# Recognizing a mixed surface on dihydroorotate dehydrogenase

A surface that mixes hydrocarbon, aromatic rings and charges poses a chemical problem: a binder must cover the nonpolar parts while giving partners to the polar groups it takes out of water. Here an antibody Fv faced such a site, made of helix, strand and loop, on dihydroorotate dehydrogenase. Every structure and binding outcome below was computed, not measured.

Target sequence: MVEYEYQQLYLPRGMSRNAVRQLLTAHAEYGHWELVRLRLYADGSRRVWLRRKIIRVKRTLQANRV

Starting Fv: VH: EVQLVESGGGLVQPGGSLRLSCAASGYIFKLYTINWVRQAPGKGLEWVGRIYPFSGFTQYSGKFKGRFTISADTSKNTAYLQMNSLRAEDTAVYYCARASPLPDRRTDVWGQGTLVTVSS VL: DIQMTQSPSSLSASVGDRVTITCRSSQSITYYDGYNFLEWYQQKPGKAPKLLIYKASTLQSGVPSRFSGSGSGTDFTLTISSLQPEDFATYYCFQNLIDSSTFGQGTKVEIK

Computed backbone of the complex, before any changes:
Amino acid sequence: MVEYEYQQLYLPRGMSRNAVRQLLTAHAEYGHWELVRLRLYADGSRRVWLRRKIIRVKRTLQANRV
Amino acid sequence: EVQLVESGGGLVQPGGSLRLSCAASGYIFKLYTINWVRQAPGKGLEWVGRIYPFSGFTQYSGKFKGRFTISADTSKNTAYLQMNSLRAEDTAVYYCARASPLPDRRTDVWGQGTLVTVSS
Amino acid sequence: DIQMTQSPSSLSASVGDRVTITCRSSQSITYYDGYNFLEWYQQKPGKAPKLLIYKASTLQSGVPSRFSGSGSGTDFTLTISSLQPEDFATYYCFQNLIDSSTFGQGTKVEIK
């Protein structure tokens, strides 16, 4: 089963489309966040929904026998 | 652990200039905002401005009329506050503080502050 | 800039008292989705501010449950349900809107 964690960003008006792309690229590169949705509001501000896979490290019983 | 450390404060004459630094560690610097906040002796907190390091986008309190400039160097994980044409009323402890770009947009990590004294 | 006005400017109370501090903004700081861009900070002399509450009502990790926040739009409240000796401090509201931010003038809480 694949589990996701979710985050949202609130971005100010006056931030260019290129700056928003740079933000999304940075979150993808450094945090493995993927874009779920972006909404542009009438005042020019944006709300961004991000998600990423939760990676769980399982401990094995054999690791404890050493 | 997440840490912010301000430096560069000191004594300066009116009309002078000073650059403060905010060295960040323990997190991915370009993904979070850095705010500058000051507090004059015996007075309340005053927001100066903030920067989004990923793009260099800045926002300022209107009180400073372009005398202060915020910048960041993502290769050094450091934000800066350049203060020009300093006045006695700029005497304060200057804090930097990280704000999450996450849905809660909280300011969760503060530095210890650096004192700027403007006097002749 | 959005003005933030706290009330009262100072107060004295006894250990165990319920304390209420209000904060009013000059315009709404509630976003389109209902998000309240309002934070509460505690500051003790000589120390950096400490975050207590964000999103108007969400308790920061590690903050005692006697602290709570409420409100929306322009009117917000910080409540300390049972004041403790370590709660002697100055409290600030902070609007953290997307475009700008503003602190309230502060409320000094003194323990009798």
């Amino acid at each position: 089963m694949v589990e996701y964690e979710y985050q949202q960003l609130y971005l100010p008006r006056g931030m260019s489309r290129n700056a928003v792309r740079q933000l999304l690229t940075a979150h993808a590169e450094y945090g493995h966040w993927e874009l779920v949705r972006l909404r542009l509001y009438a005042d020019g501000s944006r709300r961004v929904w991000l998600r990423r896979k939760i990676i769980r490290v399982k401990r094995t019983l054999q690791a404890n026998r050493v | 652990e997440v840490q912010l450390v301000e430096s560069g404060g000191g004594l300066v004459q009116p009309g002078g200039s000073l650059r403060l630094s905010c060295a960040a560690s323990g997190y991915i610097f370009k993904l979070y905002t850095i705010n500058w906040v000051r507090q004059a002796p015996g007075k309340g907190l005053e927001w100066v401005g903030r920067i989004y390091p990923f793009s260099g986008f800045t926002q300022y309190s209107g009180k400073f009329k372009g005398r202060f400039t915020i910048s960041a160097d993502t290769s050094k994980n450091t934000a800066y506050l350049q203060m020009n044409s300093l006045r006695a009323e700029d005497t304060a402890v200057y804090y930097c503080a990280r704000a999450s770009p996450l849905p809660d947009r909280r300011t969760d990590v503060w530095g210890q502050g650096t004192l700027v004294t403007v006097s002749s | 800039d959005i003005q933030m006005t706290q009330s009262p400017s100072s107060l004295s109370a006894s250990v165990g008292d319920r304390v209420t501090i209000t904060c009013r903004s000059s315009q709404s700081i509630t976003y389109y989705d209902g998000y309240n861009f309002l934070e509460w900070y505690q500051q003790k002399p000589g120390k950096a501010p400490k975050l207590l509450i964000y999103k108007a009502s969400t308790l920061q990790s590690g903050v005692p449950s006697r602290f709570s926040g409420s409100g929306s739009g322009t009117d917000f409240t910080l409540t300390i349900s049972s004041l403790q000796p370590e709660d002697f401090a100055t409290y600030y509201c902070f609007q953290n809107l997307i475009d700008s931010s503003t602190f309230g003038q502060g409320t000094k809480v003194e323990i009798k």

Numbering runs sequentially along each chain rather than by an antibody scheme. Antibody residues are marked VH or VL, and unmarked residues belong to the target. Each design was built on, and compared with, the best design so far.

## Design 1

VH p.Phe54Trp was combined with VL p.Asp33Ser. VH Phe54 had rested against Met15 and Leu23, while VL Asp33 hydrogen-bonded to Tyr10 and formed a salt bridge with Arg47.

The pair was predicted to destabilize the complex greatly and was discarded. No reliable binding pose emerged. The larger indole may have crowded the site, and serine could not supply the lost charge, but the two effects could not be separated.

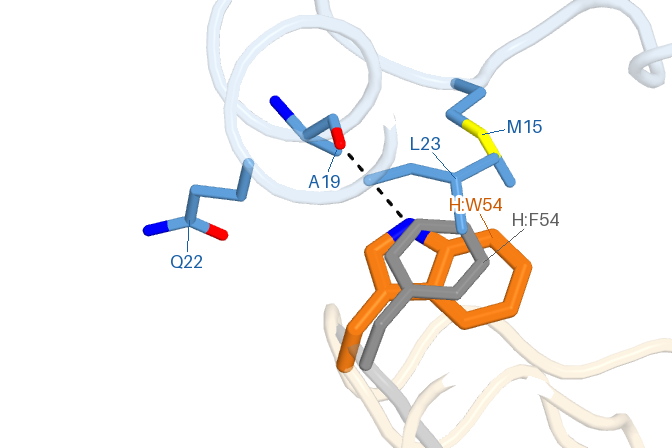
VH p.Phe54Trp near Met15, Ala19, Gln22 and Leu23, with the old side chain gray, the new one orange and target residues blue. Dashes in these pictures mark polar contacts in a single prediction; the discussion ignores those that don't recur across predictions.

## Design 2

VH p.Leu31Thr shortened a side chain lying on helical Ala26 and His27. VL p.Asp99Gln neutralized the salt-bridge partner of Arg13.

A large destabilization was predicted, so the starting design remained the best. Again the pose was too uncertain to assign contacts. Reduced nonpolar cover on the helix, the missing ion pair, or both could have been responsible.

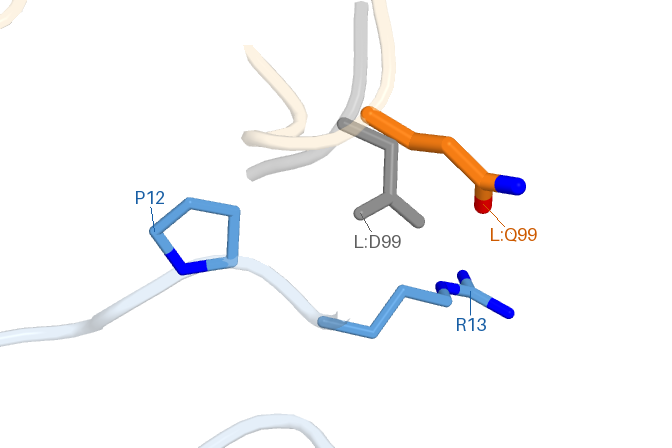
VL p.Asp99Gln near Pro12 and Arg13, with the variant laid onto the earlier design's pose.

## Design 3

VH p.Pro101Ile replaced a CDR-H3 proline that touched Leu9.

This mutation was predicted to stabilize the complex greatly, giving a new best design so far. The isoleucine only grazed Leu9, Leu23 and His27, but neighboring VH Leu102 now reached Trp33, while VH Lys30 left Tyr30. Such light contacts hardly explained the gain alone. Removing proline's backbone constraint may have let the loop settle against this largely nonpolar patch.

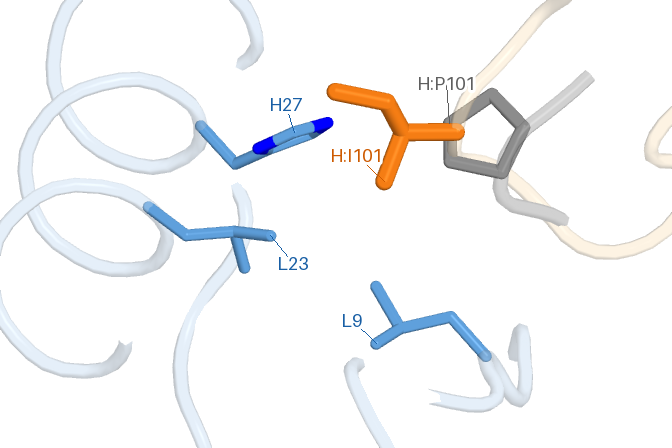
VH p.Pro101Ile beside Leu9, Leu23 and His27.

## Design 4

VH p.Ser55Gly removed a small CDR-H2 side chain that sat against Ala19.

Predicted stability was essentially unchanged, and the serine was kept. Glycine made no lasting contact, but VH Phe54 traded Met15 for Ala19 and Ala26, which perhaps compensated.

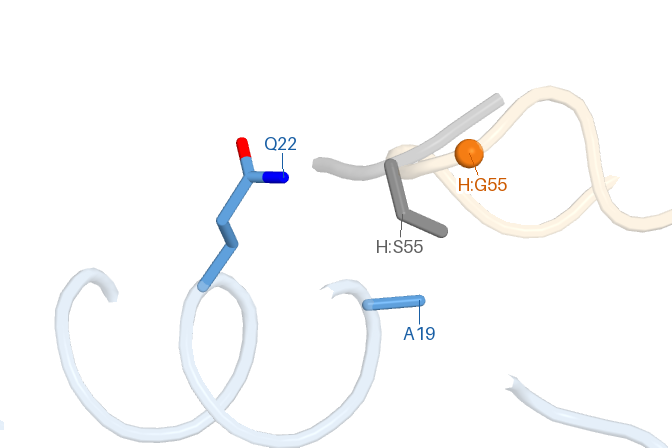
VH p.Ser55Gly beside Ala19 and Gln22.

## Design 5

VL p.Tyr32Ile and VL p.Phe37Tyr both altered CDR-L1. VL Tyr32 had lain against Tyr41 and hydrogen-bonded to Asp43, and VL Phe37 had touched Tyr10.

Together they were predicted to destabilize the complex, and neither was retained. VL Ile32 kept Tyr41 but lost Asp43, and VL Tyr37 had no steady partner. VL Tyr31 also lost its Tyr41 contact and its hydrogen bond to Ser45, suggesting that the loop's residues depended on one another for placement.

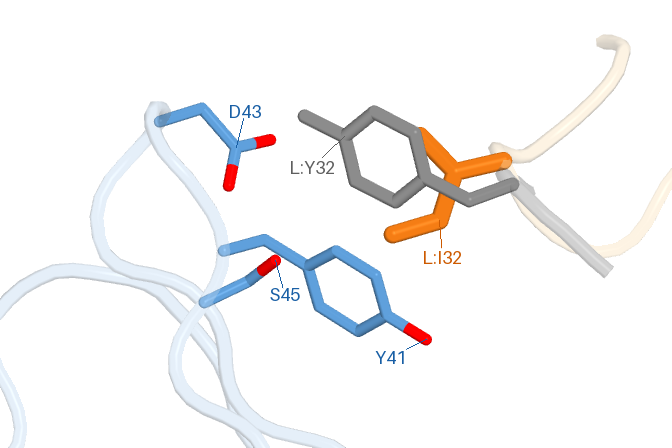
VL p.Tyr32Ile near Tyr41, Asp43 and Ser45.

## Design 6

VH p.Leu31Gln put an amide where leucine had met Ala26 and His27. VL p.Tyr31Val replaced a ring that contacted Tyr10 and Tyr41 and hydrogen-bonded to Ser45.

The predicted result was a severely destabilized complex, and the design was dropped. No dependable pose was found. Valine lacks tyrosine's reach and hydroxyl, and glutamine is a polar substitute for leucine, so either could have contributed.

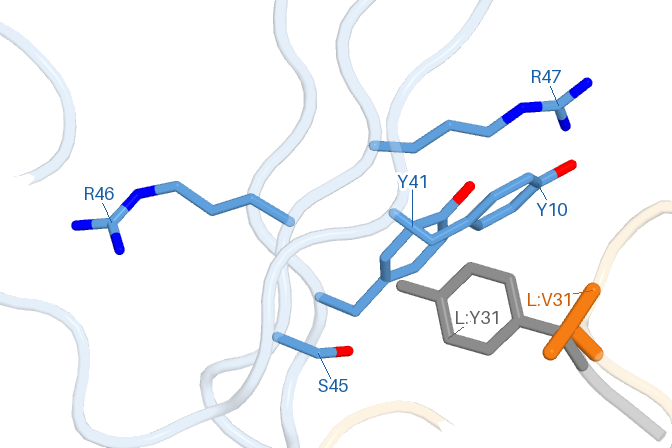
VL p.Tyr31Val among Tyr10, Tyr41, Ser45, Arg46 and Arg47.

## Design 7

VH p.Ile101Thr changed the residue that brushed Leu9, Leu23 and His27, while VL p.Asp99Thr removed the carboxylate paired with Arg13.

These mutations were predicted to destabilize the complex and were set aside. VH Thr101 hydrogen-bonded to His27, but VL Thr99 held no steady contact. The new bond apparently did not repay the combined loss of nonpolar surface and a salt bridge.

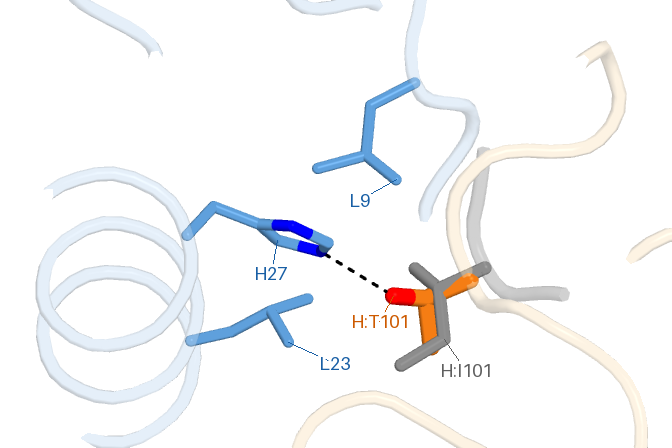
VH p.Ile101Thr beside Leu9, Leu23 and His27.

## Design 8

VH p.Phe57Asp replaced a ring spread over Pro12, Gly14 and Met15. It came with VL p.Leu97Phe, at a position with no steady target contact.

The complex was predicted to be about as stable as before, and neither mutation was adopted. VH Asp57 touched only Met15, and VL Phe97 stayed off the target. The contacts did not explain why losing the ring cost so little.

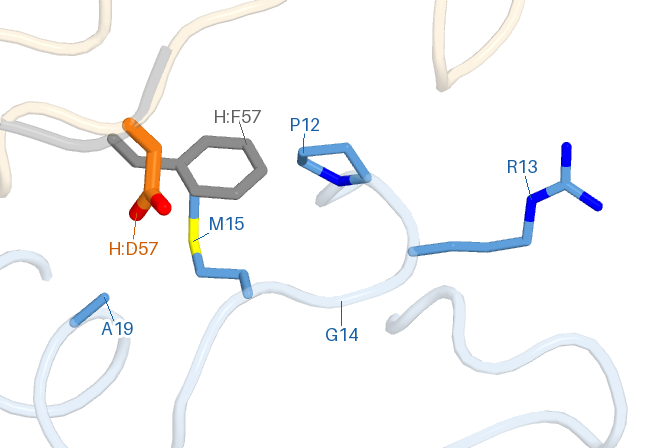
VH p.Phe57Asp near Pro12, Arg13, Gly14, Met15 and Ala19.

## Design 9

VL p.Ile98Pro and VL p.Asp99His changed adjacent CDR-L3 residues. The isoleucine had made only glancing contact with Pro12, and the aspartate had paired with Arg13.

The pair was predicted to stabilize the complex, and both entered the best design so far. VL Pro98 nestled against Leu11 and Pro12. VL His99 touched Pro12 and Ser45 and hydrogen-bonded to Asp43 and to Arg13, including its backbone.

Imidazole can donate and accept hydrogen bonds, so it plausibly replaced the salt bridge with a network joining two target loops. Proline may have helped position it, though neither mutation was tested alone.

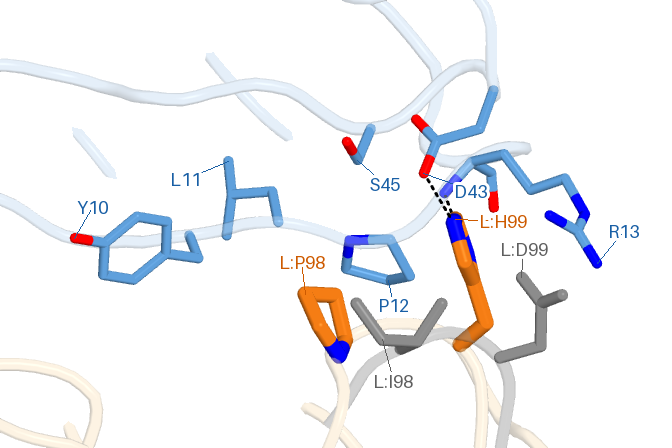
VL p.Ile98Pro and VL p.Asp99His among Tyr10, Leu11, Pro12, Arg13, Asp43 and Ser45.

## Design 10

VL p.Tyr35Gly and VL p.Phe37Leu removed two aromatic rings that had both contacted Tyr10.

Destabilization was predicted, and the best design so far stood. VL Leu37 still reached Tyr10, but VL Gly35 did not. VH Ile101 gained a backbone hydrogen bond with Tyr10, while VH Leu102 lost Leu9, His27 and Trp33. Thinning the cover around Tyr10 may have drawn CDR-H3 away from its nonpolar seat.

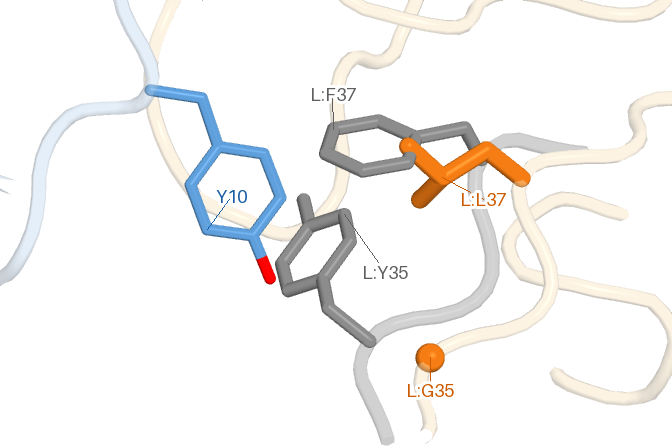
VL p.Tyr35Gly and VL p.Phe37Leu around Tyr10.

## Design 11

VL p.Tyr31Glu replaced the tyrosine that now touched Tyr10, Tyr41, Ser45 and Arg47 and hydrogen-bonded to Ser45.

On its own, this mutation was predicted to destabilize the complex, and it was rejected. Glutamate formed a salt bridge with Arg47 but gave up the ring's other contacts. VH Tyr52 and VH Gln59 also lost Pro12. An ion pair, which must compete with hydration, seemed a poor exchange for broad aromatic contact.

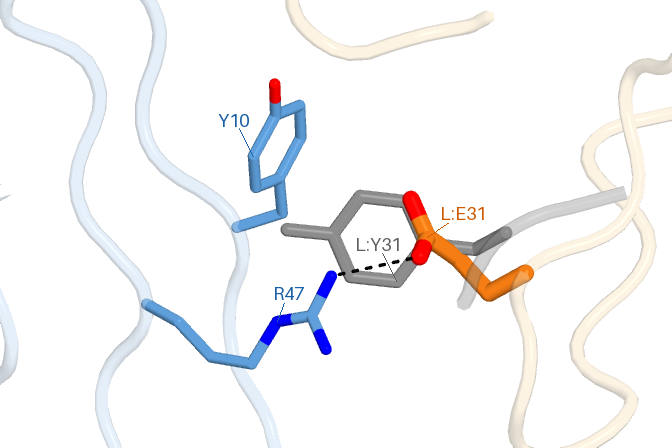
VL p.Tyr31Glu near Tyr10 and Arg47, with the old binder laid onto the new pose.

## Design 12

VH p.Phe57Leu put an aliphatic side chain in place of the ring over Pro12, Gly14 and Met15.

The change was predicted to destabilize the complex, so phenylalanine stayed. Leucine kept the same partners, but VH Phe54, VH Ser55 and VH Gln59 lost Gln22, Ala19 and Pro12, respectively. VH Arg105 also came close to the like charge of Arg52. Because aspartate had been tolerated in design 8, these wider shifts were a likelier cause than lost aromaticity itself.

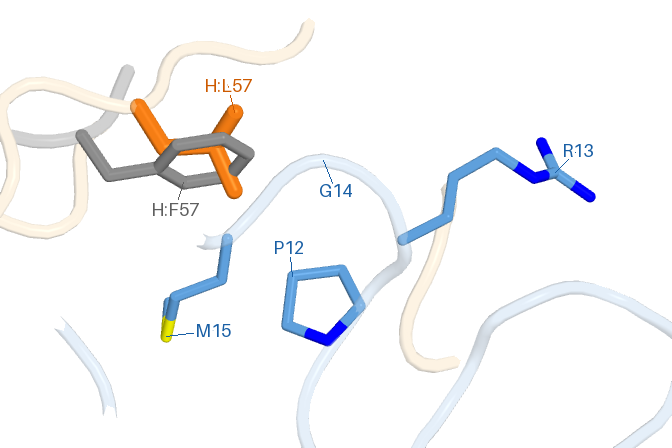
VH p.Phe57Leu over Pro12, Arg13, Gly14 and Met15.

## Design 13

VH p.Phe54Ser replaced the ring against Met15, Gln22 and Leu23, and VL p.Tyr35Val replaced one against Tyr10.

The combination was predicted to stabilize the complex and became the best design so far. VH Ser54 only skimmed Gln22, Leu23 and Ala26, and VL Val35 scarcely met Tyr10. However, VH Tyr52 and VH Ile101 now pressed on Leu23, and VH Leu102 reached Gln8. VL Tyr31 lost Arg47, and VL Tyr32 lost a hydrogen bond to Asp43.

Less bulk at VH 54 may have let its neighbors close onto the helix. That would fit the tryptophan result in design 1, although both designs carried a second mutation.

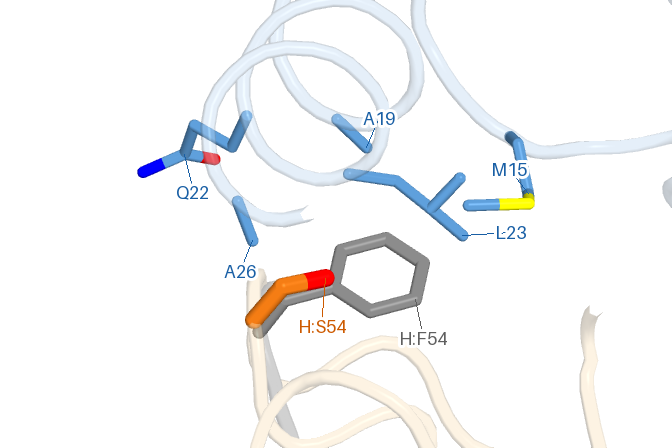
VH p.Phe54Ser near Met15, Ala19, Gln22, Leu23 and Ala26.

## Design 14

VL p.Asp33Asn neutralized the residue that engaged Tyr10 and Arg47. VL p.His99Gln replaced the imidazole that touched Pro12 and Ser45 and linked the Arg13 backbone to Asp43.

These substitutions were predicted to destabilize the complex and were not kept. VL Asn33 retained the Tyr10 hydrogen bond without the salt bridge, and VL Gln99 held only Arg13. CDR-H3 also loosened from Gln7 and His27. Each amide apparently did only part of its predecessor's job.

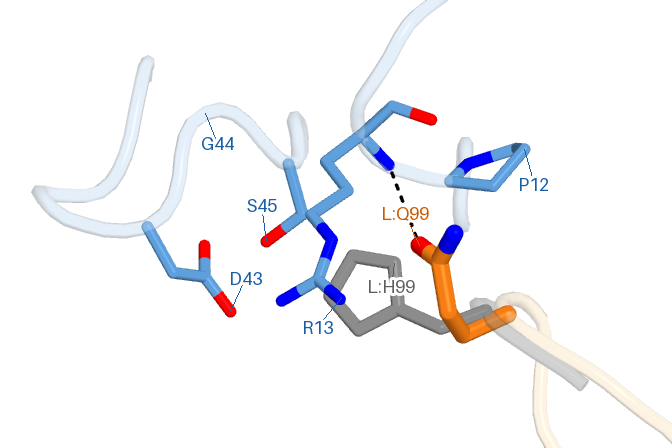
VL p.His99Gln near Pro12, Arg13, Asp43, Gly44 and Ser45.

## Design 15

VH p.Phe57Ile introduced a β-branched side chain where the ring covered Pro12, Gly14 and Met15.

It was predicted to destabilize the complex markedly and was discarded. Isoleucine touched only Met15, while VH Tyr52 lost Leu23 and VH Leu102 lost Gln8. Aspartate had also kept only Met15, in an earlier background, so reduced coverage was an incomplete explanation. Branching near the backbone may have disturbed CDR-H2.

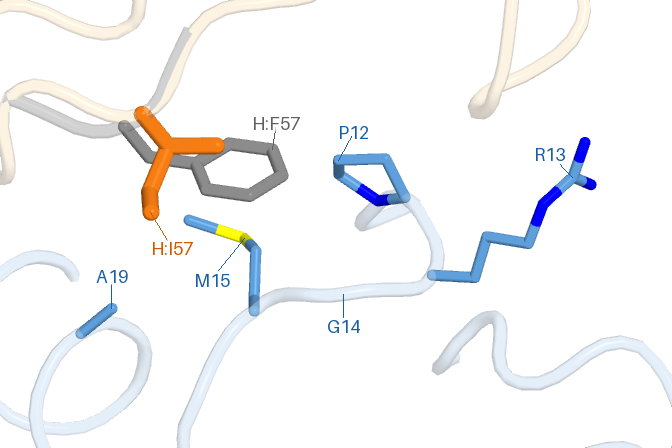
VH p.Phe57Ile near Pro12, Arg13, Gly14, Met15 and Ala19.

## Design 16

VH p.Pro103Ser replaced a proline touching Gln7. VH p.Arg105Glu reversed the charge of a residue that lay on Tyr10 and hydrogen-bonded to its backbone.

Little change in stability was predicted, and neither mutation was carried forward. VH Ser103 hydrogen-bonded to the Gln8 backbone and touched Tyr10, VH Asp104 bonded to Gln7, and VH Glu105 just grazed Gln7. Meanwhile VH Leu102 lost Gln8, Leu9 and Leu50. Polar gains along the strand seemed to balance the losses.

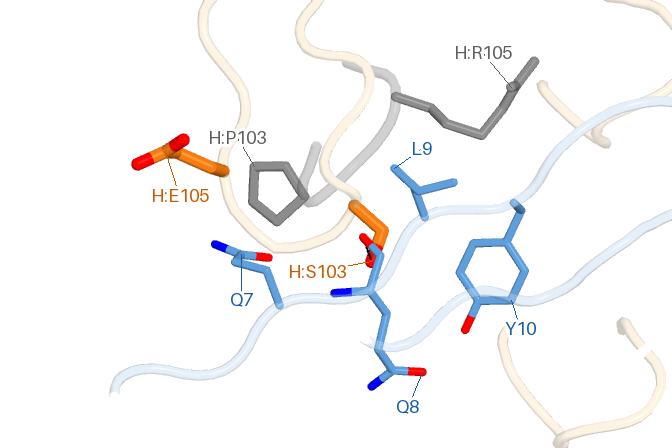
VH p.Pro103Ser and VH p.Arg105Glu along Gln7, Gln8, Leu9 and Tyr10.

## What the target asked of a binder

Design 13 was the best overall, predicted to form a far more stable complex than the starting Fv, with a confidently modelled interface. It carried VH p.Phe54Ser and VH p.Pro101Ile, with VL p.Tyr35Val, VL p.Ile98Pro and VL p.Asp99His.

Final Fv: VH: EVQLVESGGGLVQPGGSLRLSCAASGYIFKLYTINWVRQAPGKGLEWVGRIYPSSGFTQYSGKFKGRFTISADTSKNTAYLQMNSLRAEDTAVYYCARASILPDRRTDVWGQGTLVTVSS VL: DIQMTQSPSSLSASVGDRVTITCRSSQSITYYDGVNFLEWYQQKPGKAPKLLIYKASTLQSGVPSRFSGSGSGTDFTLTISSLQPEDFATYYCFQNLPHSSTFGQGTKVEIK

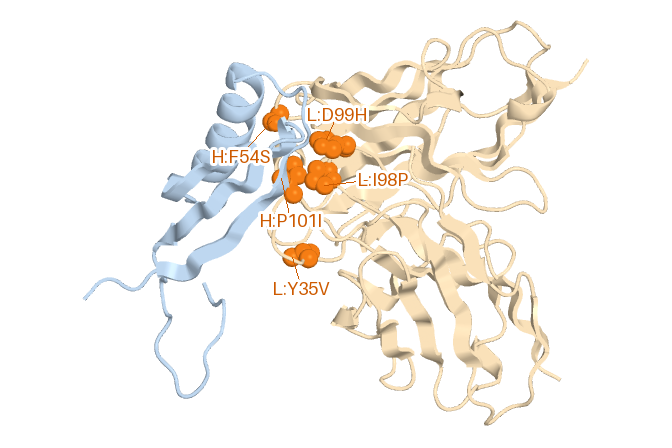
The final complex, with the target pale blue, the binder pale orange and side chains that differ from the start as orange spheres.

The predictions favored aliphatic side chains on the patch formed by Leu9, Leu23, His27 and Trp33, supplied by VH Ile101 and VH Leu102, with VH Leu31 farther along the helix. Over Pro12, Gly14 and Met15, they favored VH Phe57 above leucine or isoleucine, although aspartate was tolerated in one pairing.

Around Tyr10, Tyr41 and Arg47, they favored aromatic rings with polar partners: VL Tyr31 bonded to Ser45, VL Tyr32 by Asp43, VL Phe37 against Tyr10, and VL Asp33 paired with Arg47. VL His99, alongside VL Pro98, bridged Arg13 and Asp43. Smaller residues at VH 54 and VL 35 were favored together. Apart from VH Ile101, VH Phe57 and VL Tyr31, these preferences rested on paired mutations or modelled contacts alone.

The predictions argued against branched aliphatic residues at VH 57, trading VL Tyr31 for a salt bridge and, less certainly, adding bulk at VH 54 or removing the charge at VL 33. An added hydrogen bond or ion pair brought no predicted benefit when it came at the expense of packing.